# Shaping a nanobody against a clostridial DUF1858 protein

The surface covered by this nanobody was a short loop and the helices around it, on a DUF1858 domain-containing protein from Clostridia. The loop displayed leucine, phenylalanine and aspartate side by side, while the helices added a mixture of nonpolar and charged side chains.

Target sequence: MLIQSNMTLLSIVGEYPQTESVFREYDDVVGDCLLCKNLFDTVEFVSKEYPIDEEDLLCKLNEAVEKDVPQDF

Starting nanobody (VHH) sequence: QVQLVESGGGLVQAGDSLRLSCAASGRGFSDIETGWFRQAPGKERERVASINNANGRIDYADSVKGRFTISRDNAKRTLYLQMNTLKPEDTAVYYCAAARSIYSVYWGQGTQVTVSS

Here is the predicted structure of the unmutated complex.
């Protein structure tokens, strides 16, 4: 599994830009923009801070990465 | 544009303390999320400590809680990491980071911290 619970939201989106849309699915439960205010927070931290299921979020993030094959630059 | 320069790393013994500094040039730290990250050989970069840009909330990795303290002096444009009771597993390159958004992220070049037993 490429994305783990101790990774920050920023590092995940920075390495895997396709994950941005996954995080935006949670903006309603956060009541704000998750990626605007939790950049250096880990998946584990935001899952405890907000009503977000950690395992469900990790699953969605890893599925988004596994469905895309980014080109090397 | 923000440039970040870390200092304060070095070789120390287990149980020692070090204080890292990160000086910012250009724009200051106002309304920008800041943090310390580290990368040990053969491992992924991990967050050590951070200060949230919206409410000043501070968070630490579990492995450093109670031993490390992050602080920020906006007037001096400086981020600090006080590292107490250092352990060999703290050996890593430490990076200062700042982010305004996912599109505005800044990294320092890193400072080596080596803790021998």

Residues are numbered sequentially along each chain, without an antibody numbering scheme. Every structure and binding outcome here was computed, and nothing was measured.

At the start, the target's F40 lay among binder residues from the framework and all three complementarity-determining regions (CDRs). CDR2 also met the target's K37, D41 and F45, and CDR3 reached its L10, V13 and E20. Each trial changed the incumbent, meaning the best design so far, and was judged against it.

## CDR3 and CDR1 beside the target loop

Trial 1 made the replacement R100K in CDR3, and the predicted interaction with the target was preserved. Arginine and lysine both only grazed the target's L39, and both carry a positive charge on a long, flexible chain. The starting design remained the incumbent.

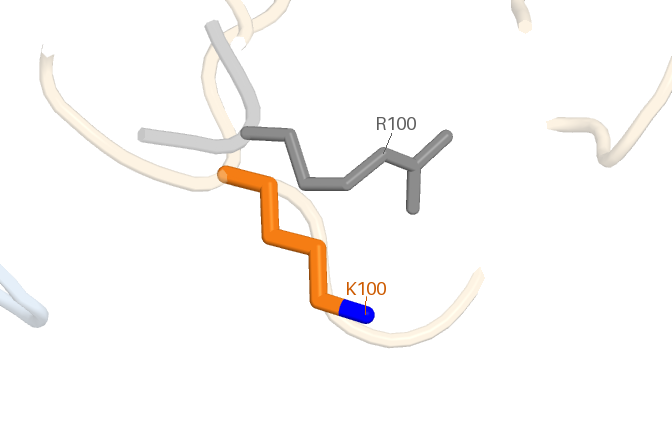
R100K is shown with the old side chain gray and the new one orange; target residues, blue in the close-ups, were too distant to draw here. In every panel, a dashed line is a polar contact in that particular model; the text goes by what most predictions agree on, which may be fewer bonds.

Trial 2 tested A99L in CDR3, and this nanobody was predicted to bind far more loosely. Alanine had rested against the target's F40, whereas the leucine variant could not be placed reliably on the target. Nonpolar bulk helps only where there is room for it, and the space beside this ring was probably too tight.

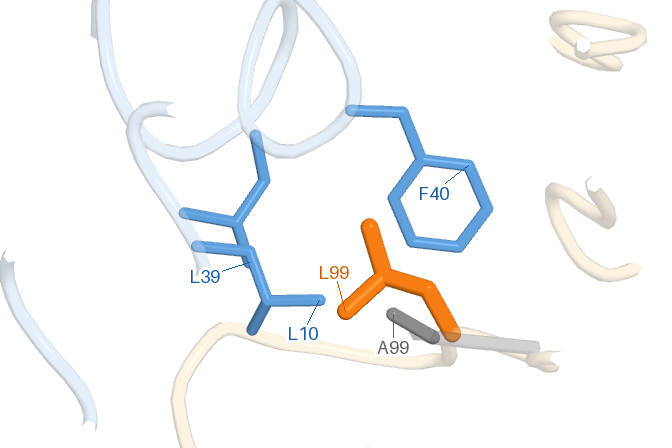
A99L is shown with the target's L10, L39 and F40.

Trial 3 introduced E33R in CDR1, a form that performed worse than the incumbent in the predictions. Glutamate had hydrogen-bonded to the backbone of the target's L39 and F40, despite lying near the negative charge of its D41. Arginine offered a complementary charge but yielded no dependable binding arrangement, perhaps because it was too long to fit against the loop.

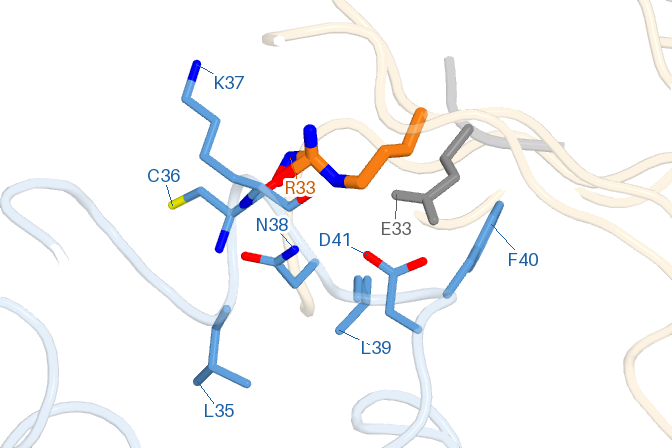
E33R is shown beside the target stretch from L35 to D41.

Trial 4 combined T34M in CDR1 with Y103R in CDR3, and predicted affinity went up. Binder position 34 only brushed the target's F40, as either threonine or methionine. At binder position 103, a hydrogen bond to the target's E20 became a salt bridge, and elsewhere the framework's W107 gained contact with the target's L10. Pairing opposite charges is a plausible explanation, but neither replacement was tested alone. Both were carried forward in the new incumbent.

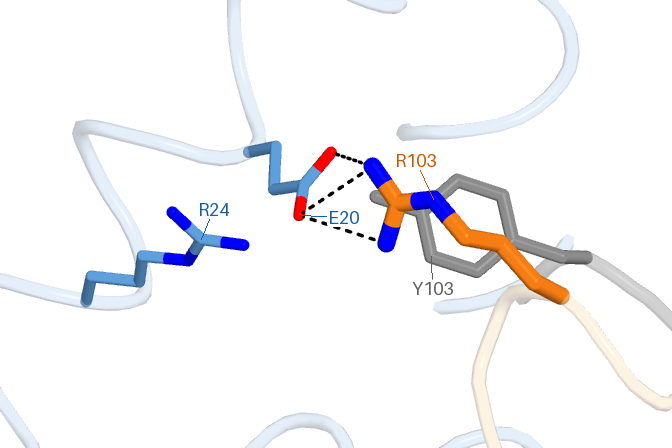
Y103R is shown with the target's E20 and R24.

## Around the target's L10, F40 and F45

Trial 5 made V105I in CDR3, which looked like neither a better nor a worse binder in the predictions. Valine had touched the target's L10. The larger isoleucine also reached the target's L39, and the binder's F37 picked up contact with L10 of the target. The added nonpolar contact brought no evident benefit, so valine stayed.

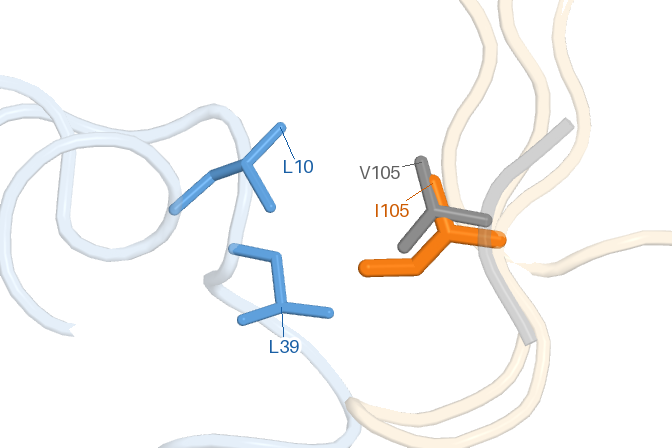
V105I is shown with the target's L10 and L39.

Trial 6 placed D59A in CDR2, leaving the modelled interaction about as strong as before. Aspartate had sat near the like-charged D41 of the target, while alanine made only glancing contact with the target's F45. Any relief from repulsion may have been offset by having less side chain at the interface. The replacement was not kept.

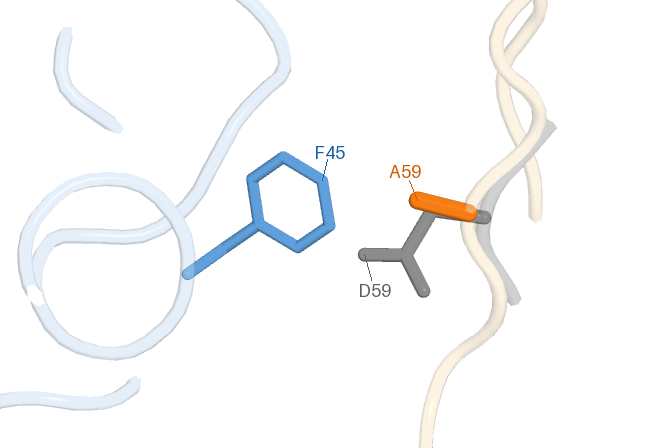
D59A is shown with the target's F45.

Trial 7 tested A98Q in CDR3, and the variant was predicted to bind much like the incumbent. Both side chains merely skimmed the target's F40, suggesting that glutamine's extra length was directed away from the interface. The incumbent was unchanged.

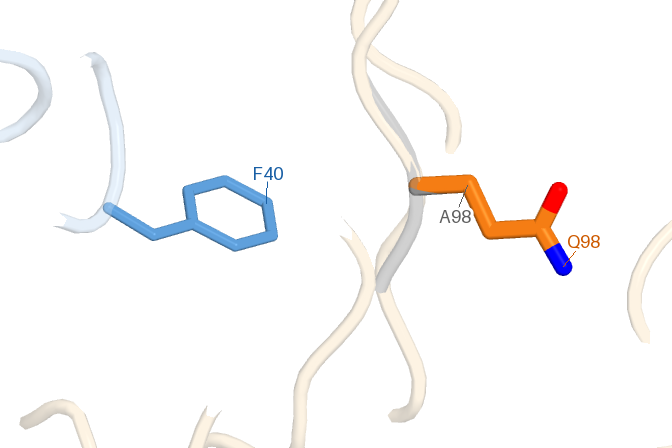
A98Q is shown with the target's F40.

## CDR2 and CDR1 along the target's K37 to D41

Trial 8 introduced N52W in CDR2, and this form performed better than the incumbent in the predictions. Asparagine had hydrogen-bonded to the backbone of the target's K37, while tryptophan lay against that residue. The binder's R57 now bonded to that backbone, and its S50 gained a hydrogen bond to the target's D41, although its V105 lost contact with the target's L10. A broad aromatic ring suits the hydrocarbon stem of lysine, and it may also have settled the neighbouring polar groups. N52W was carried forward.

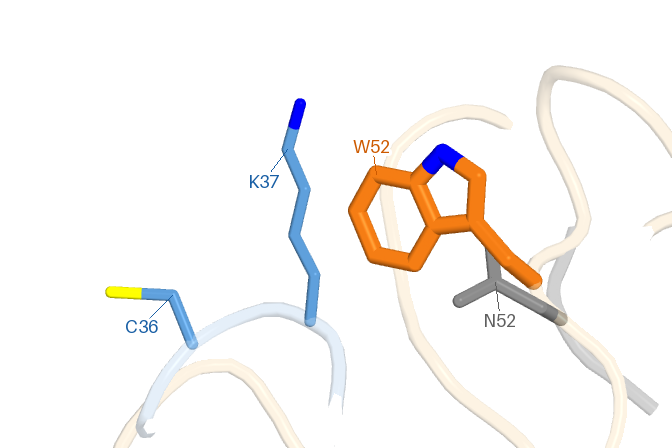
N52W is shown with the target's C36 and K37.

Trial 9 made E33Q in CDR1, and computed affinity rose. Glutamate had been bonding to the backbone of the target's N38, L39 and F40, close to its negatively charged D41. Glutamine bonded to the target backbone at K37, L39 and F40, and also to D41. With nearly the same reach, no charge and a hydrogen-bond donor, the amide apparently turned a repulsive neighbour into a partner. This variant became the incumbent.

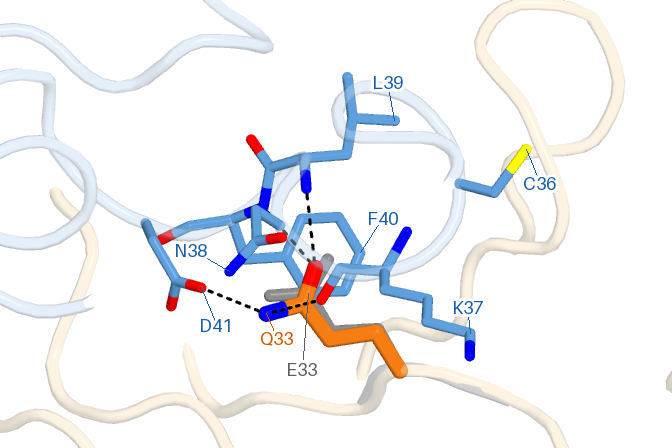
E33Q is shown beside the target stretch from C36 to D41.

Trial 10 tested N53L in CDR2, which was modelled as a worse binder than the incumbent. Neither side chain made sustained contact with the target. However, packing was lost between the binder's Q33 and the target's K37, and between the binder's V105 and the target's F40. The effect was presumably indirect, perhaps through the shape of CDR2.

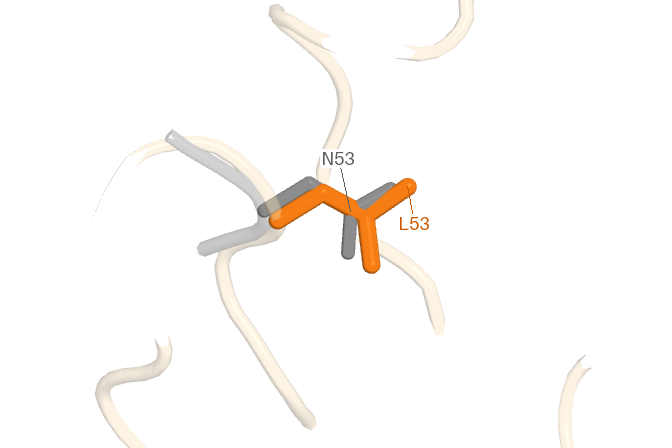
N53L is shown with no target residue near enough to draw.

Trial 11 placed R57V in CDR2, and the predicted interaction was greatly weakened. Arginine had formed a salt bridge with the target's D41, hydrogen-bonded to its K37 backbone and lain against its F45 and E49. Valine kept the packing but neither polar interaction, and the binder's F37 lost contact with the target's L10. This site therefore seemed to need arginine's reach and charged tip as well as its hydrocarbon surface.

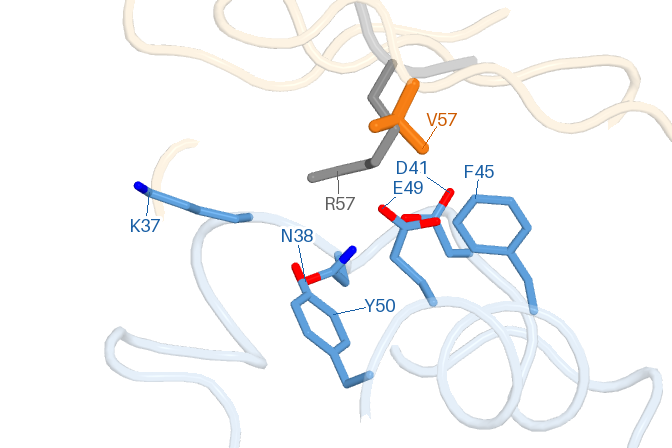
R57V is shown with target residues including K37, D41, F45 and E49.

Trial 12 introduced W52D in CDR2, and the nanobody was predicted to bind far more loosely. Tryptophan's contact with the target's K37 disappeared, and aspartate found no lasting partner. The binder's Q33 also lost its packing and backbone bond with that lysine, while its F37 parted from the target's L10. A nearby lysine did not guarantee a salt bridge, and the short acid probably could not replace the surface that the ring had supplied.

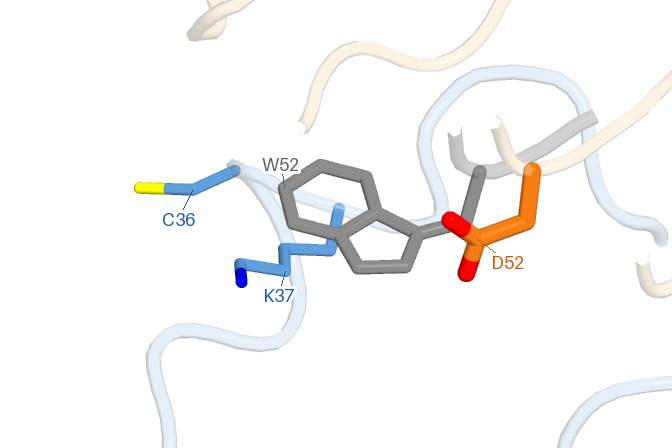
W52D is shown with the target's C36 and K37.

Trial 13 made S50R in CDR2, a form whose computed performance fell far below the incumbent's. Serine had touched the target's F40 and hydrogen-bonded to its D41. Arginine contacted both, reached the target's F45 and formed a salt bridge with that aspartate. Meanwhile, the binder's R57 lost its bonds to the target's D41 and K37 backbone and paired with the target's E49 instead. The binder's Q33 also stopped packing against the lysine. The new salt bridge seemed to come at the cost of a better existing network.

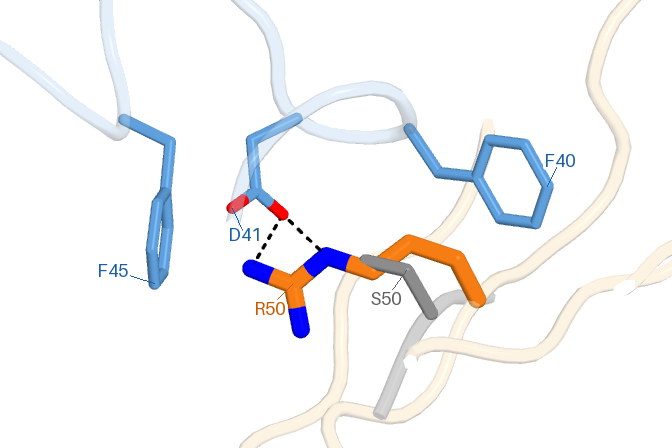
S50R is shown with the target's F40, D41 and F45.

## The edge by the target's L35 and C36

Trial 14 combined I32V in CDR1 with S101D in CDR3, and predicted affinity went down. Binder position 32 had no persistent target contact in either form, and position 101 stayed at the fringe of the target's L35, C36 and L39. The binder's Q33 lost its packing against the target's K37. These contacts explained little, and the decline could not be assigned to either replacement.

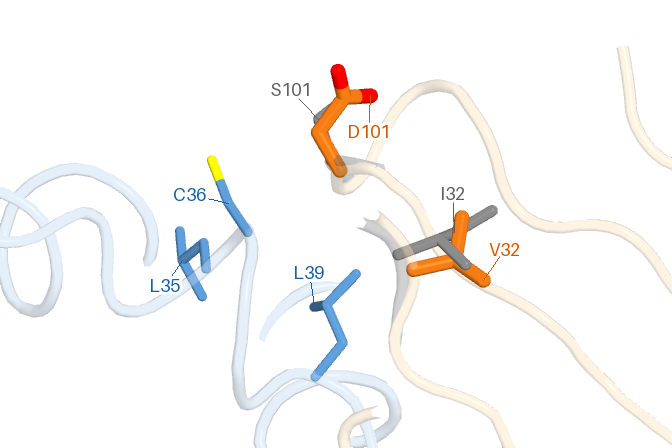
I32V and S101D are shown with the target's L35, C36 and L39.

Trial 15 tested R100Q in CDR3, which looked like a worse binder in the predictions. Both residues scarcely reached the target's C36. The binder's Q33 lost its packing and backbone bond with the target's K37, although its D59 no longer sat close to the target's D41. Since lysine had been tolerated here in an earlier incumbent, positive charge may have helped indirectly against this acidic target.

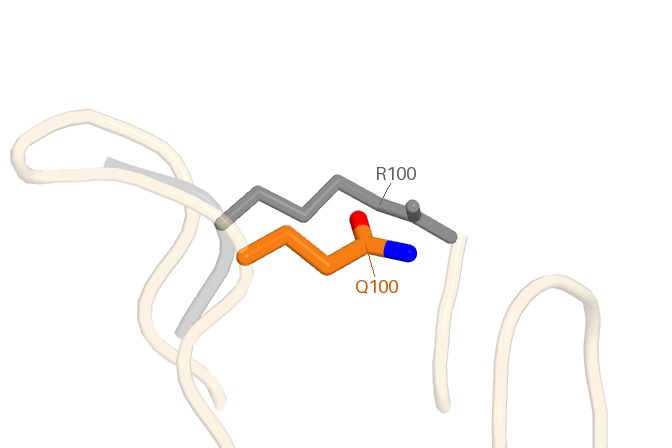
R100Q is shown with no target residue within drawing distance.

## The target loop and neighbouring F45

Trial 16 placed D59E in CDR2, and the modelled interaction was much weakened. Glutamate kept aspartate's contact with the target's F45 and was no longer close to its D41. The binder's I102 gained a backbone-to-backbone bond with the target's L35, but its Q33 lost hold of the target's K37 and its R47 left the target's T8. Given the earlier tolerance of alanine, the longer acid may have shifted how the nanobody sat.

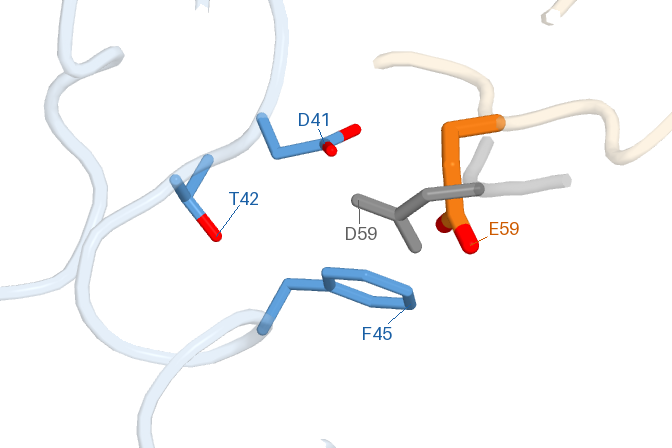
D59E is shown with the target's D41, T42 and F45.

Trial 17 made Q33N in CDR1, and the variant was predicted to bind more loosely. Glutamine's hydrogen bonds to the target's D41 and to its K37, L39 and F40 backbone gave way to a bond with its C36 backbone, though contact with F40 survived. The binder's V105 traded the target's F40 for L10, and its R57 lost contact with the target's E49. Asparagine has the same amide on a chain one carbon shorter, which was probably too short to span the loop.

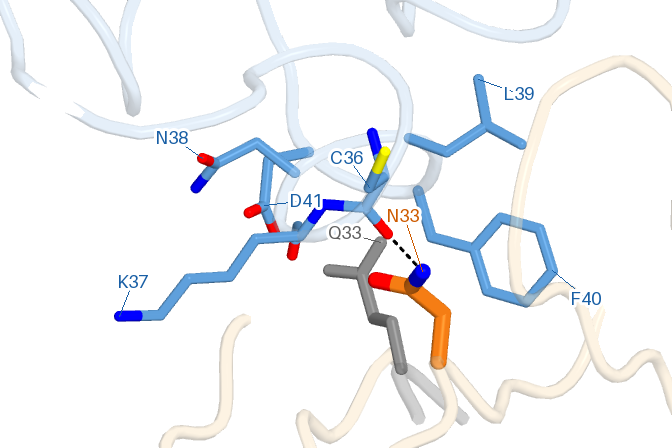
Q33N is shown beside the target stretch from C36 to D41.

## The interface as a whole

The best design was the incumbent from trial 9, carrying E33Q, T34M, N52W and Y103R. It was predicted to bind far better than the starting nanobody, with moderate confidence in the modelled interface.

Final sequence: QVQLVESGGGLVQAGDSLRLSCAASGRGFSDIQMGWFRQAPGKERERVASIWNANGRIDYADSVKGRFTISRDNAKRTLYLQMNTLKPEDTAVYYCAAARSIRSVYWGQGTQVTVSS

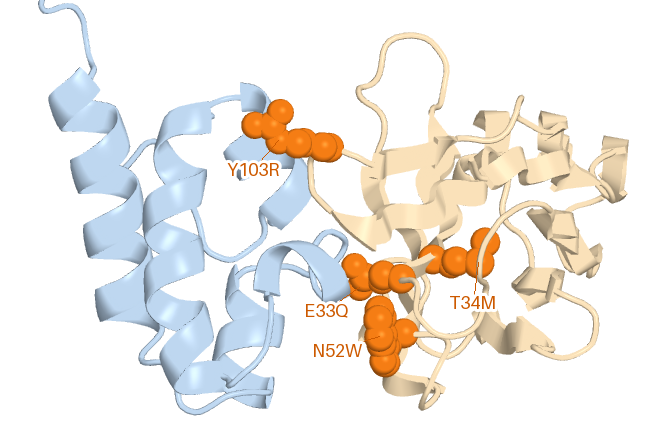
The final complex is shown with the target pale blue, the binder pale orange and the side chains that differ from the start as orange spheres.

The predictions favored a binder that enclosed the target's F40 and satisfied the polar groups around it. The binder's F37, A97, A99 and V105 supplied nonpolar surface for that residue, while its R47 bonded to the backbone. Along the loop, the preferred binder residues were glutamine at 33 for a neutral amide of suitable length, tryptophan at 52 to cover the target's K37, and a small serine at 50 with a long arginine at 57 to share the target's D41.

At the edges, the predictions favored a positive side chain at binder position 100 and asparagine over leucine at 53. The binder's M34 and R103 were supported only as a pair, and the salt bridge to the target's E20 was not among the final contacts.

The predictions argued against extra bulk at binder positions 50, 59 and 99, arginine or asparagine at 33, aspartate at 52, valine at 57, and I32V together with S101D. A new contact was of little use when it came with the loss of the existing hold on the target's K37 to D41.